The target was the four helix bundle sensory module for signal transduction from Bacillaceae.

Target sequence: MKQNRKRKWIIIAILLLLANTYFYPYSNLSLNKSYSYNADNVMVRGYVKELRDFKKVYKNDLKENVFSEDITSRVDYLLLMSEQEWLVKEEASKMKPSYLYSLYEDMKILKESLMELESEKNFSQETESYLTYAIIRCKSIQKQILYILNSKNDSRYDLQTLYHNLQVGFMGFFGIFTSYYEAAKREKLN

Starting binder sequence: ERFNPKAQSIELNGYVYLIIPEYDPDGDIKNAFLFVRHKKSIGRKQYTLKTIEEALEKIEELQR

The predicted pose of the binder on its target:
Amino acid sequence: MKQNRKRKWIIIAILLLLANTYFYPYSNLSLNKSYSYNADNVMVRGYVKELRDFKKVYKNDLKENVFSEDITSRVDYLLLMSEQEWLVKEEASKMKPSYLYSLYEDMKILKESLMELESEKNFSQETESYLTYAIIRCKSIQKQILYILNSKNDSRYDLQTLYHNLQVGFMGFFGIFTSYYEAAKREKLN
Amino acid sequence: ERFNPKAQSIELNGYVYLIIPEYDPDGDIKNAFLFVRHKKSIGRKQYTLKTIEEALEKIEELQR
């Protein structure tokens, strides 16, 4: 009698824990702290096409030695950040806070690298404005990541919105950088 | 799943237009981004608009 009641309450507690894990993936009560993010496929396909087109141009520019290694090493690192699996995948991606911490640090390194580039090179006003805006976008992305990390009470529906907006941030960053790249290339070849 | 308008891709006269909503925490549209790129070039322009309708109107303006 008491044994069956205790078993019933244990089962109820497990079910509540599973429900909390599903609806509040990043809460302290979540068993695995993992959110399954499913991106807008029109957005993904558009972004992947832009990536593919840029990489084709960049590969040719590498063959022709258009830029020095200090520029190309920064472009390579930027492409690594721009080609994160969850940004280019049409299927769901598992997103964990540990990955976001790592991504925050990578974006900080990229931001500092671009700031160094801005201080070391003498670009035209137009080209420098693209680089400055790319740096601002890195800062904004860092803030978006921290917002996700600092809120344990976000529902799965809130996380869908936050990750969508973060993905938009990365797409905007990539676009600004390709505009910088094209402008810098025109200056170099001029 | 929360209702959110989906991104749209429009190809017109050699240009690709990508309209991407940005949402506030309540799931309402905060901004509509319009990315404009020529098919044969890299680099793009970005416009920040308030609604998807404004983004569609901007496309008409750019096509003139």

All structures and binding effects here were computed, not measured, and may be mistaken.

The first mutant combined the binder edits S9E and F35I. S9, on strand 1, had only grazed target V42, while F35, on strand 3, had rested against target M171. Predicted binding was reduced, and the starting design remained the current lead. The mutant could not be placed reliably on the target, so its contacts offered no explanation, and neither edit could be blamed alone.

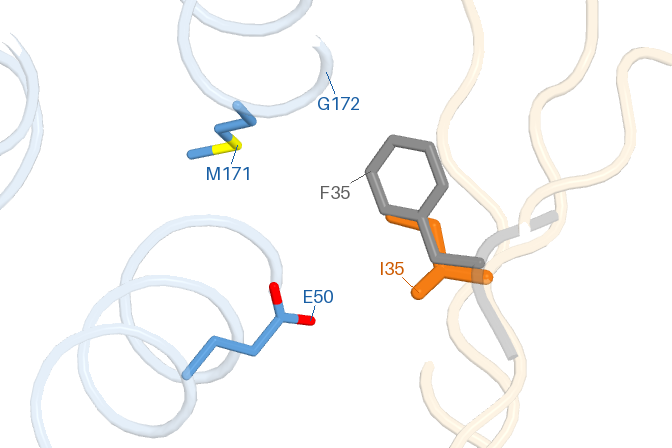
F35I is shown near target E50, M171 and G172, with the old side chain gray, the new one orange and target residues blue. The close-ups each come from a single predicted structure, whose polar contacts are dashed; some don't hold up in repeat predictions, and the text doesn't count them.

R44I changed a loop arginine that had formed a salt bridge with target E50, lain against G175 and hydrogen bonded to M171 and S179. The modelled interaction got much stronger, and this mutant became the current lead. I44 touched target E50, F174 and G175, and its backbone bonded to T178 and S179. Binder R37 took over the salt bridge to target E50, while binder L18 and F35 reached target G46 and G172, respectively. A compact hydrophobic side chain probably suited this partly nonpolar patch and let the neighboring strands settle closer.

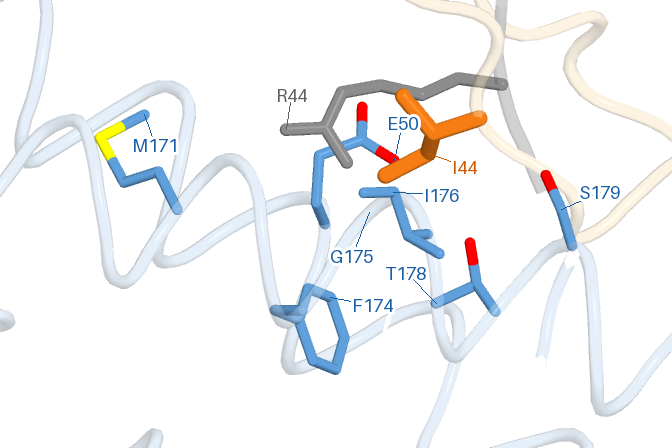
R44I is shown with target E50, M171, F174, G175, T178 and S179.

The next mutant paired S9N, at the fringe near target V42, with I44V, which shortened the side chain lying against target E50, F174 and G175. Predicted binding was essentially unchanged, and neither edit was kept. N9 brushed target V42 and G46. V44 lost target E50 and F174 but retained G175 and the backbone hydrogen bonds, suggesting that a smaller hydrophobic residue could suffice.

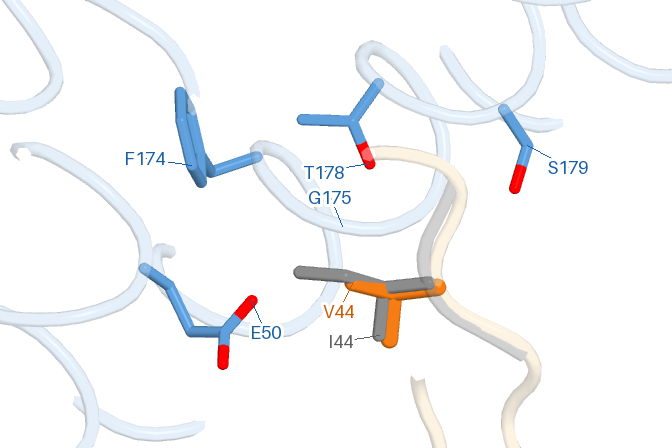
I44V is shown with target E50, F174, G175, T178 and S179.

I42K and Q46N came together. Loop residue I42 had nestled against target F54, V57, Y181 and E182, with backbone bonds to T178 and E182, and Q46 on strand 4 had hydrogen bonded to the backbone of target G172. By the model, this mutant was far less likely to bind than the current lead. No dependable pose emerged. Placing a charge in a hydrophobic patch was a plausible cause, though Q46N may have contributed.

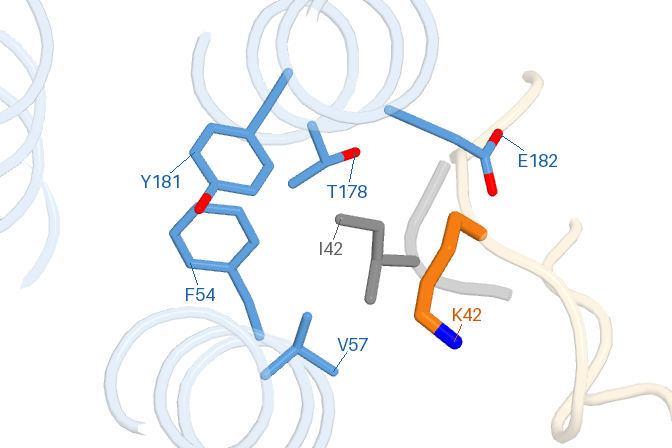
I42K, laid onto the earlier design's pose, is shown with target F54, V57, Y181 and E182.

R2Q altered a loop residue that had made no lasting contact with the target. The edit was predicted to be harmless, and the current lead stayed. Q2 found no steady partner either, which probably explained why removing the charge mattered so little.

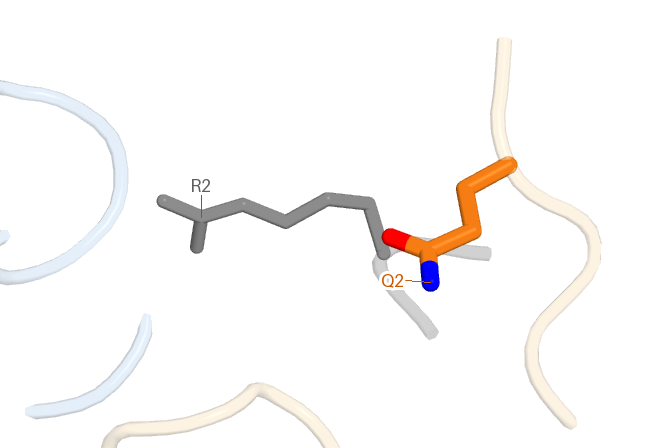
R2Q is shown with the old binder laid onto the new pose and no target residue near enough to draw.

R37Y replaced the strand 3 arginine that had formed salt bridges with target E50 and D53, close to the like charge of K49. Predicted binding was sharply reduced. Y37 still leaned on target E50, but both bridges were gone, and binder L18 lost target G46. Pairing with the two acids apparently outweighed any repulsion from the lysine.

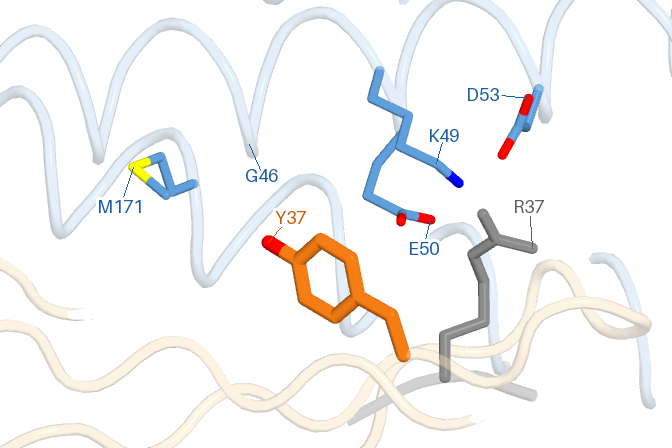
R37Y is shown with target G46, K49, E50 and D53.

I42V trimmed one carbon from the side chain that had met target F54, V57, Y181 and E182. The modelled interaction was about as strong as before, and the edit was not adopted. The valine lost target Y181 and the backbone bond to T178 but held the other contacts. Hydrophobic cover of target F54 and V57 seemed to be enough.

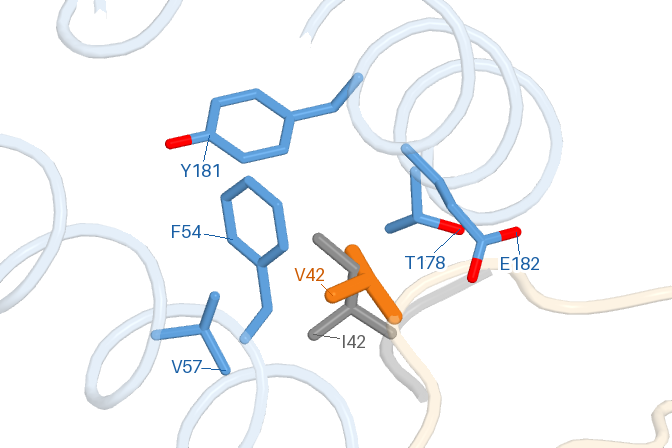
I42V is shown with target F54, V57, T178, Y181 and E182.

N4P put proline at a loop position with no persistent target contact. By the model, the mutant was about as likely to bind as the current lead, which was retained. P4 also stayed unengaged, and the loop presumably tolerated the stiffer backbone.

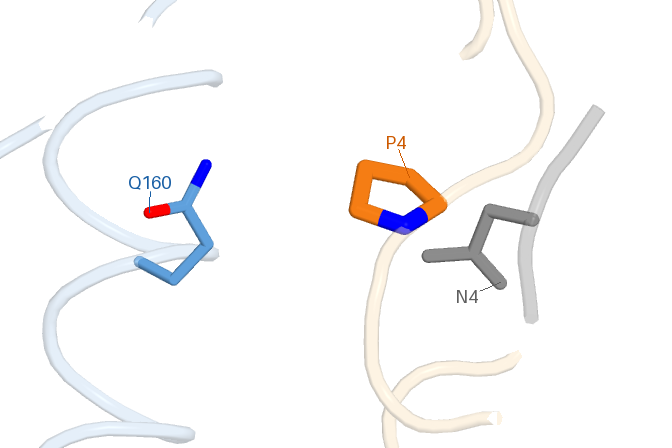
N4P is shown with target Q160.

V16D introduced an acid on strand 2, where valine had only skimmed target K49 and E50. Predicted binding hardly moved, so the edit was left behind. D16 formed a salt bridge with target K49 but also sat near the acidic E50 and D53, and attraction and repulsion may have cancelled.

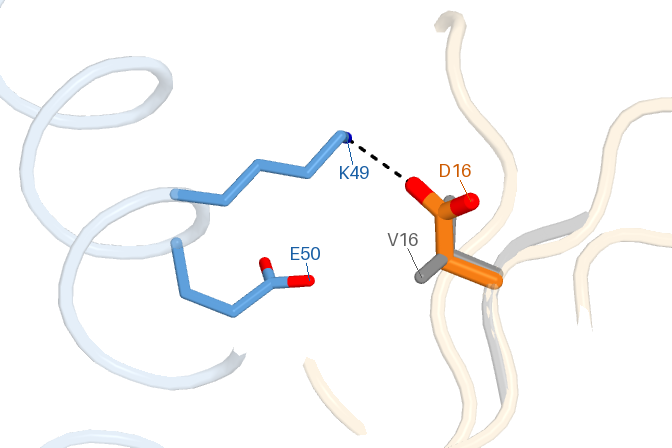
V16D is shown with target K49 and E50.

Another mutant joined R2I with P21W. R2 had lacked a steady partner, whereas P21 on strand 2 had made a backbone hydrogen bond to target H164. The modelled interaction got weaker. I2 remained free and W21 kept the bond, while binder K6 gained contact with target H164 and binder A7 lost its backbone bond to target D40. Since R2Q had been tolerated, a shift caused by the bulky tryptophan seemed the likelier reason, but P21W was not tested alone.

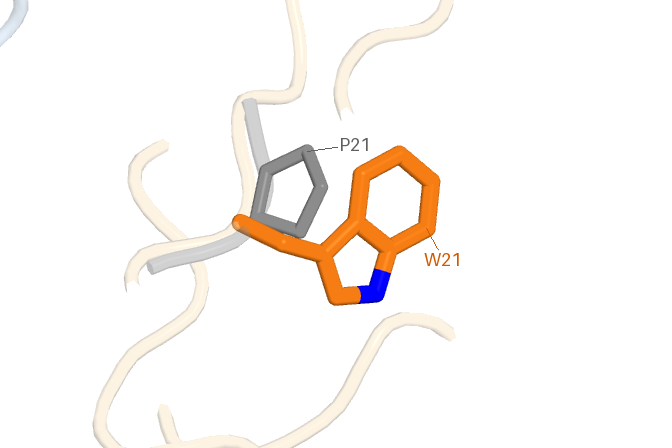
P21W is shown with no target residue close enough to draw.

A7W enlarged a loop alanine that had sat against target V42 and M43 and bonded through its backbone to D40. The edit was predicted to be very harmful. W7 held no stable target contact, although binder I20 picked up target V168. The site probably had room for a methyl group but not for an indole ring.

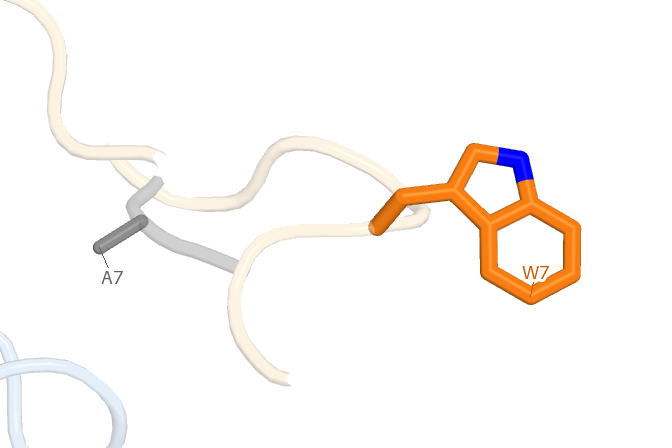
A7W is shown with the old binder laid onto the new pose and no target residue within drawing range.

D24T changed a loop aspartate that had lightly touched target T161. Predicted binding stayed about level, and the current lead stood. T24 made the same glancing contact, so the charge there appeared dispensable.

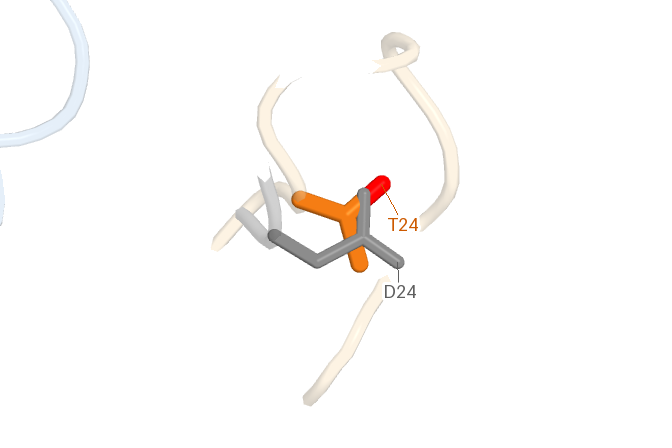
D24T is shown without target residues, none being close enough to draw.

F35L removed the aromatic ring that had covered target M171 and G172. It was predicted to be harmless but was not carried forward. L35 only just reached target M171, while binder E22 and F33 gained contact with target V168 and G172, respectively. These neighbors may have made up for the lost ring.

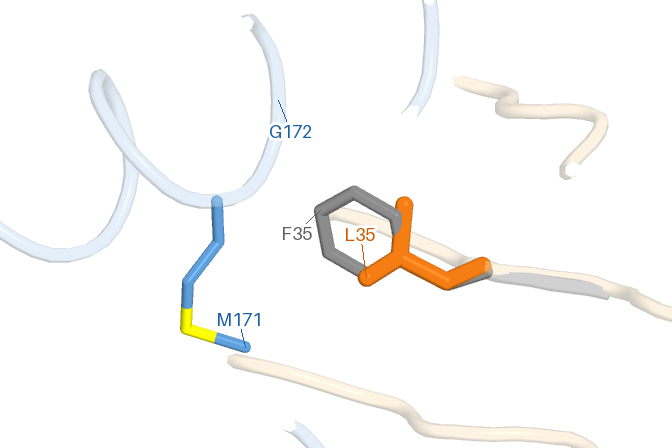
F35L is shown with target M171 and G172.

L18V shortened the strand 2 leucine that had lain over target G46. The model made this mutant much less likely to bind. V18 had no consistent contact with the target. Glycine leaves a hollow on a helix surface, and valine was probably too short to fill it.

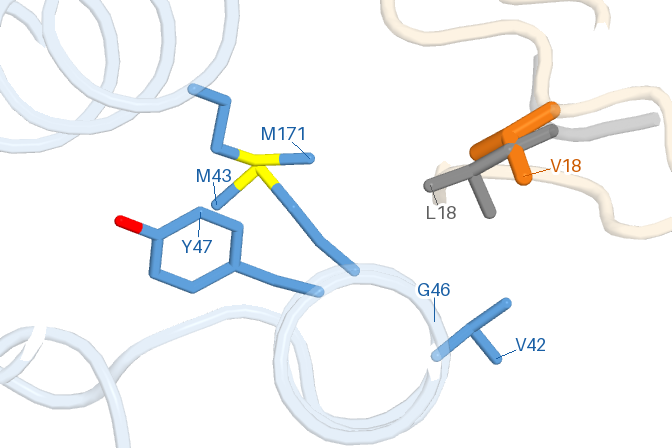
L18V is shown with target V42, M43, G46, Y47 and M171.

Y23L and D24E edited adjacent residues: Y23 on strand 2 had rested on target H164, and D24 had grazed target T161. The modelled interaction changed little, and neither edit was kept. L23 touched target T161 and H164 and made a backbone bond to N165, while E24 stayed marginal. Leucine seemed able to supply the packing without an aromatic ring.

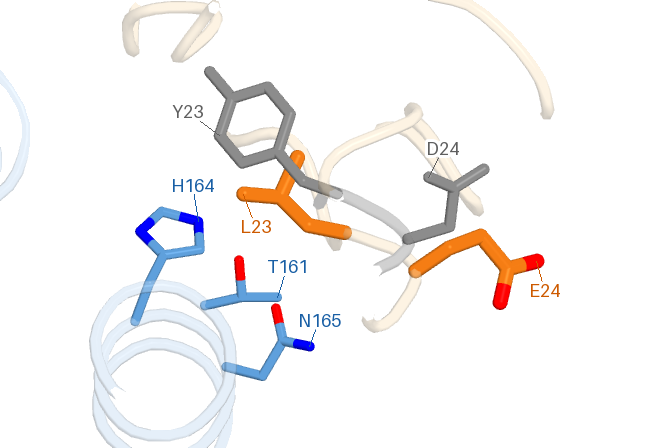
Y23L and D24E are shown with target T161, H164 and N165.

I42H was tried with G43L. I42 had occupied the patch around target F54, V57 and Y181, and both binder residues had made backbone bonds to target E182. Predicted binding was greatly reduced. The model gave no trustworthy arrangement of the complex. Histidine may have been too polar for the patch, or the loop may have needed glycine's flexibility, and the pairing left this unresolved.

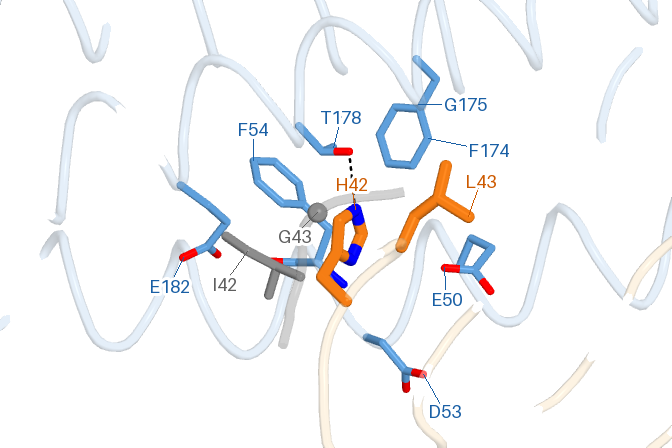
I42H and G43L are shown with target residues including F54, F174, T178 and E182.

I20M and I44L exchanged hydrophobic side chains at two sites. I20 on strand 2 had contacted target M43 and M171, and I44 had contacted target E50, F174 and G175. Predicted binding was improved, and the mutant became the current lead. M20 added target V168, while L44 gave up target F174 but kept its other contacts and backbone bonds. Binder I42 lost target Y181 and its bond to T178, and binder Q46 lost its bond to target G172. Methionine's longer, flexible chain may have fitted the nonpolar surface better, but neither edit could be credited separately.

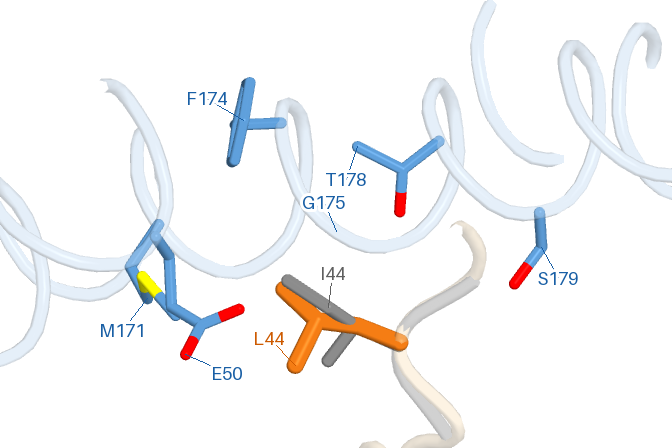
I44L is shown with target E50, F174, G175, T178 and S179.

That mutant was the best design overall. It differed from the start by I20M and R44L, the latter reached through R44I. By the model it was far more likely to bind than the starting design, and its interface was predicted with confidence.

Final binder sequence: ERFNPKAQSIELNGYVYLIMPEYDPDGDIKNAFLFVRHKKSIGLKQYTLKTIEEALEKIEELQR

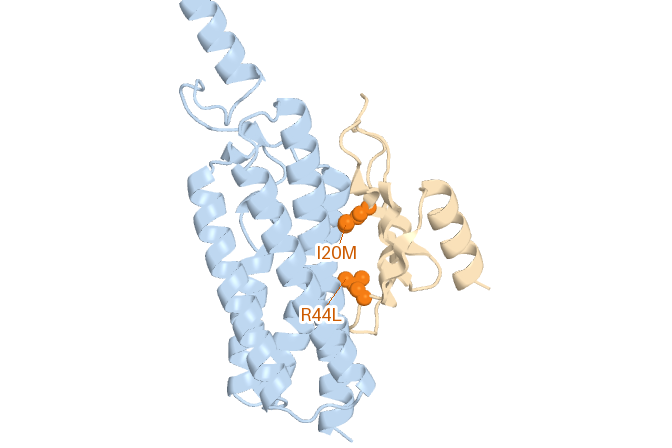
The whole final complex is shown with the target pale blue, the binder pale orange and the side chains changed by I20M and R44L as orange spheres.

Overall, the predictions favored hydrophobic side chains sized to the target's helical surface. At binder position 44, over target G175, an aliphatic residue was preferred: isoleucine far outdid arginine, and valine and leucine both served within paired edits. Position 18 favored leucine's reach toward target G46, and position 7 a small alanine against target V42 and M43. Position 42 took isoleucine or valine against target F54 and V57. Binder M20 spanned target M43, V168 and M171, with phenylalanine or leucine acceptable nearby at binder position 35.

Among polar contacts, the predictions favored binder R37 paired with target E50 and D53, and the best design held backbone hydrogen bonds to target D40, H164, N165, T178, S179 and E182. Binder positions 2, 4, 16, 23 and 24 accepted edits without gain. The model argued most clearly against bulk at binder position 7, a shorter side chain at 18 and loss of the arginine at 37. On the less certain evidence of paired edits, it also disfavored charged or polar residues at 42, along with their companions G43L and Q46N, as well as P21W with R2I and S9E with F35I.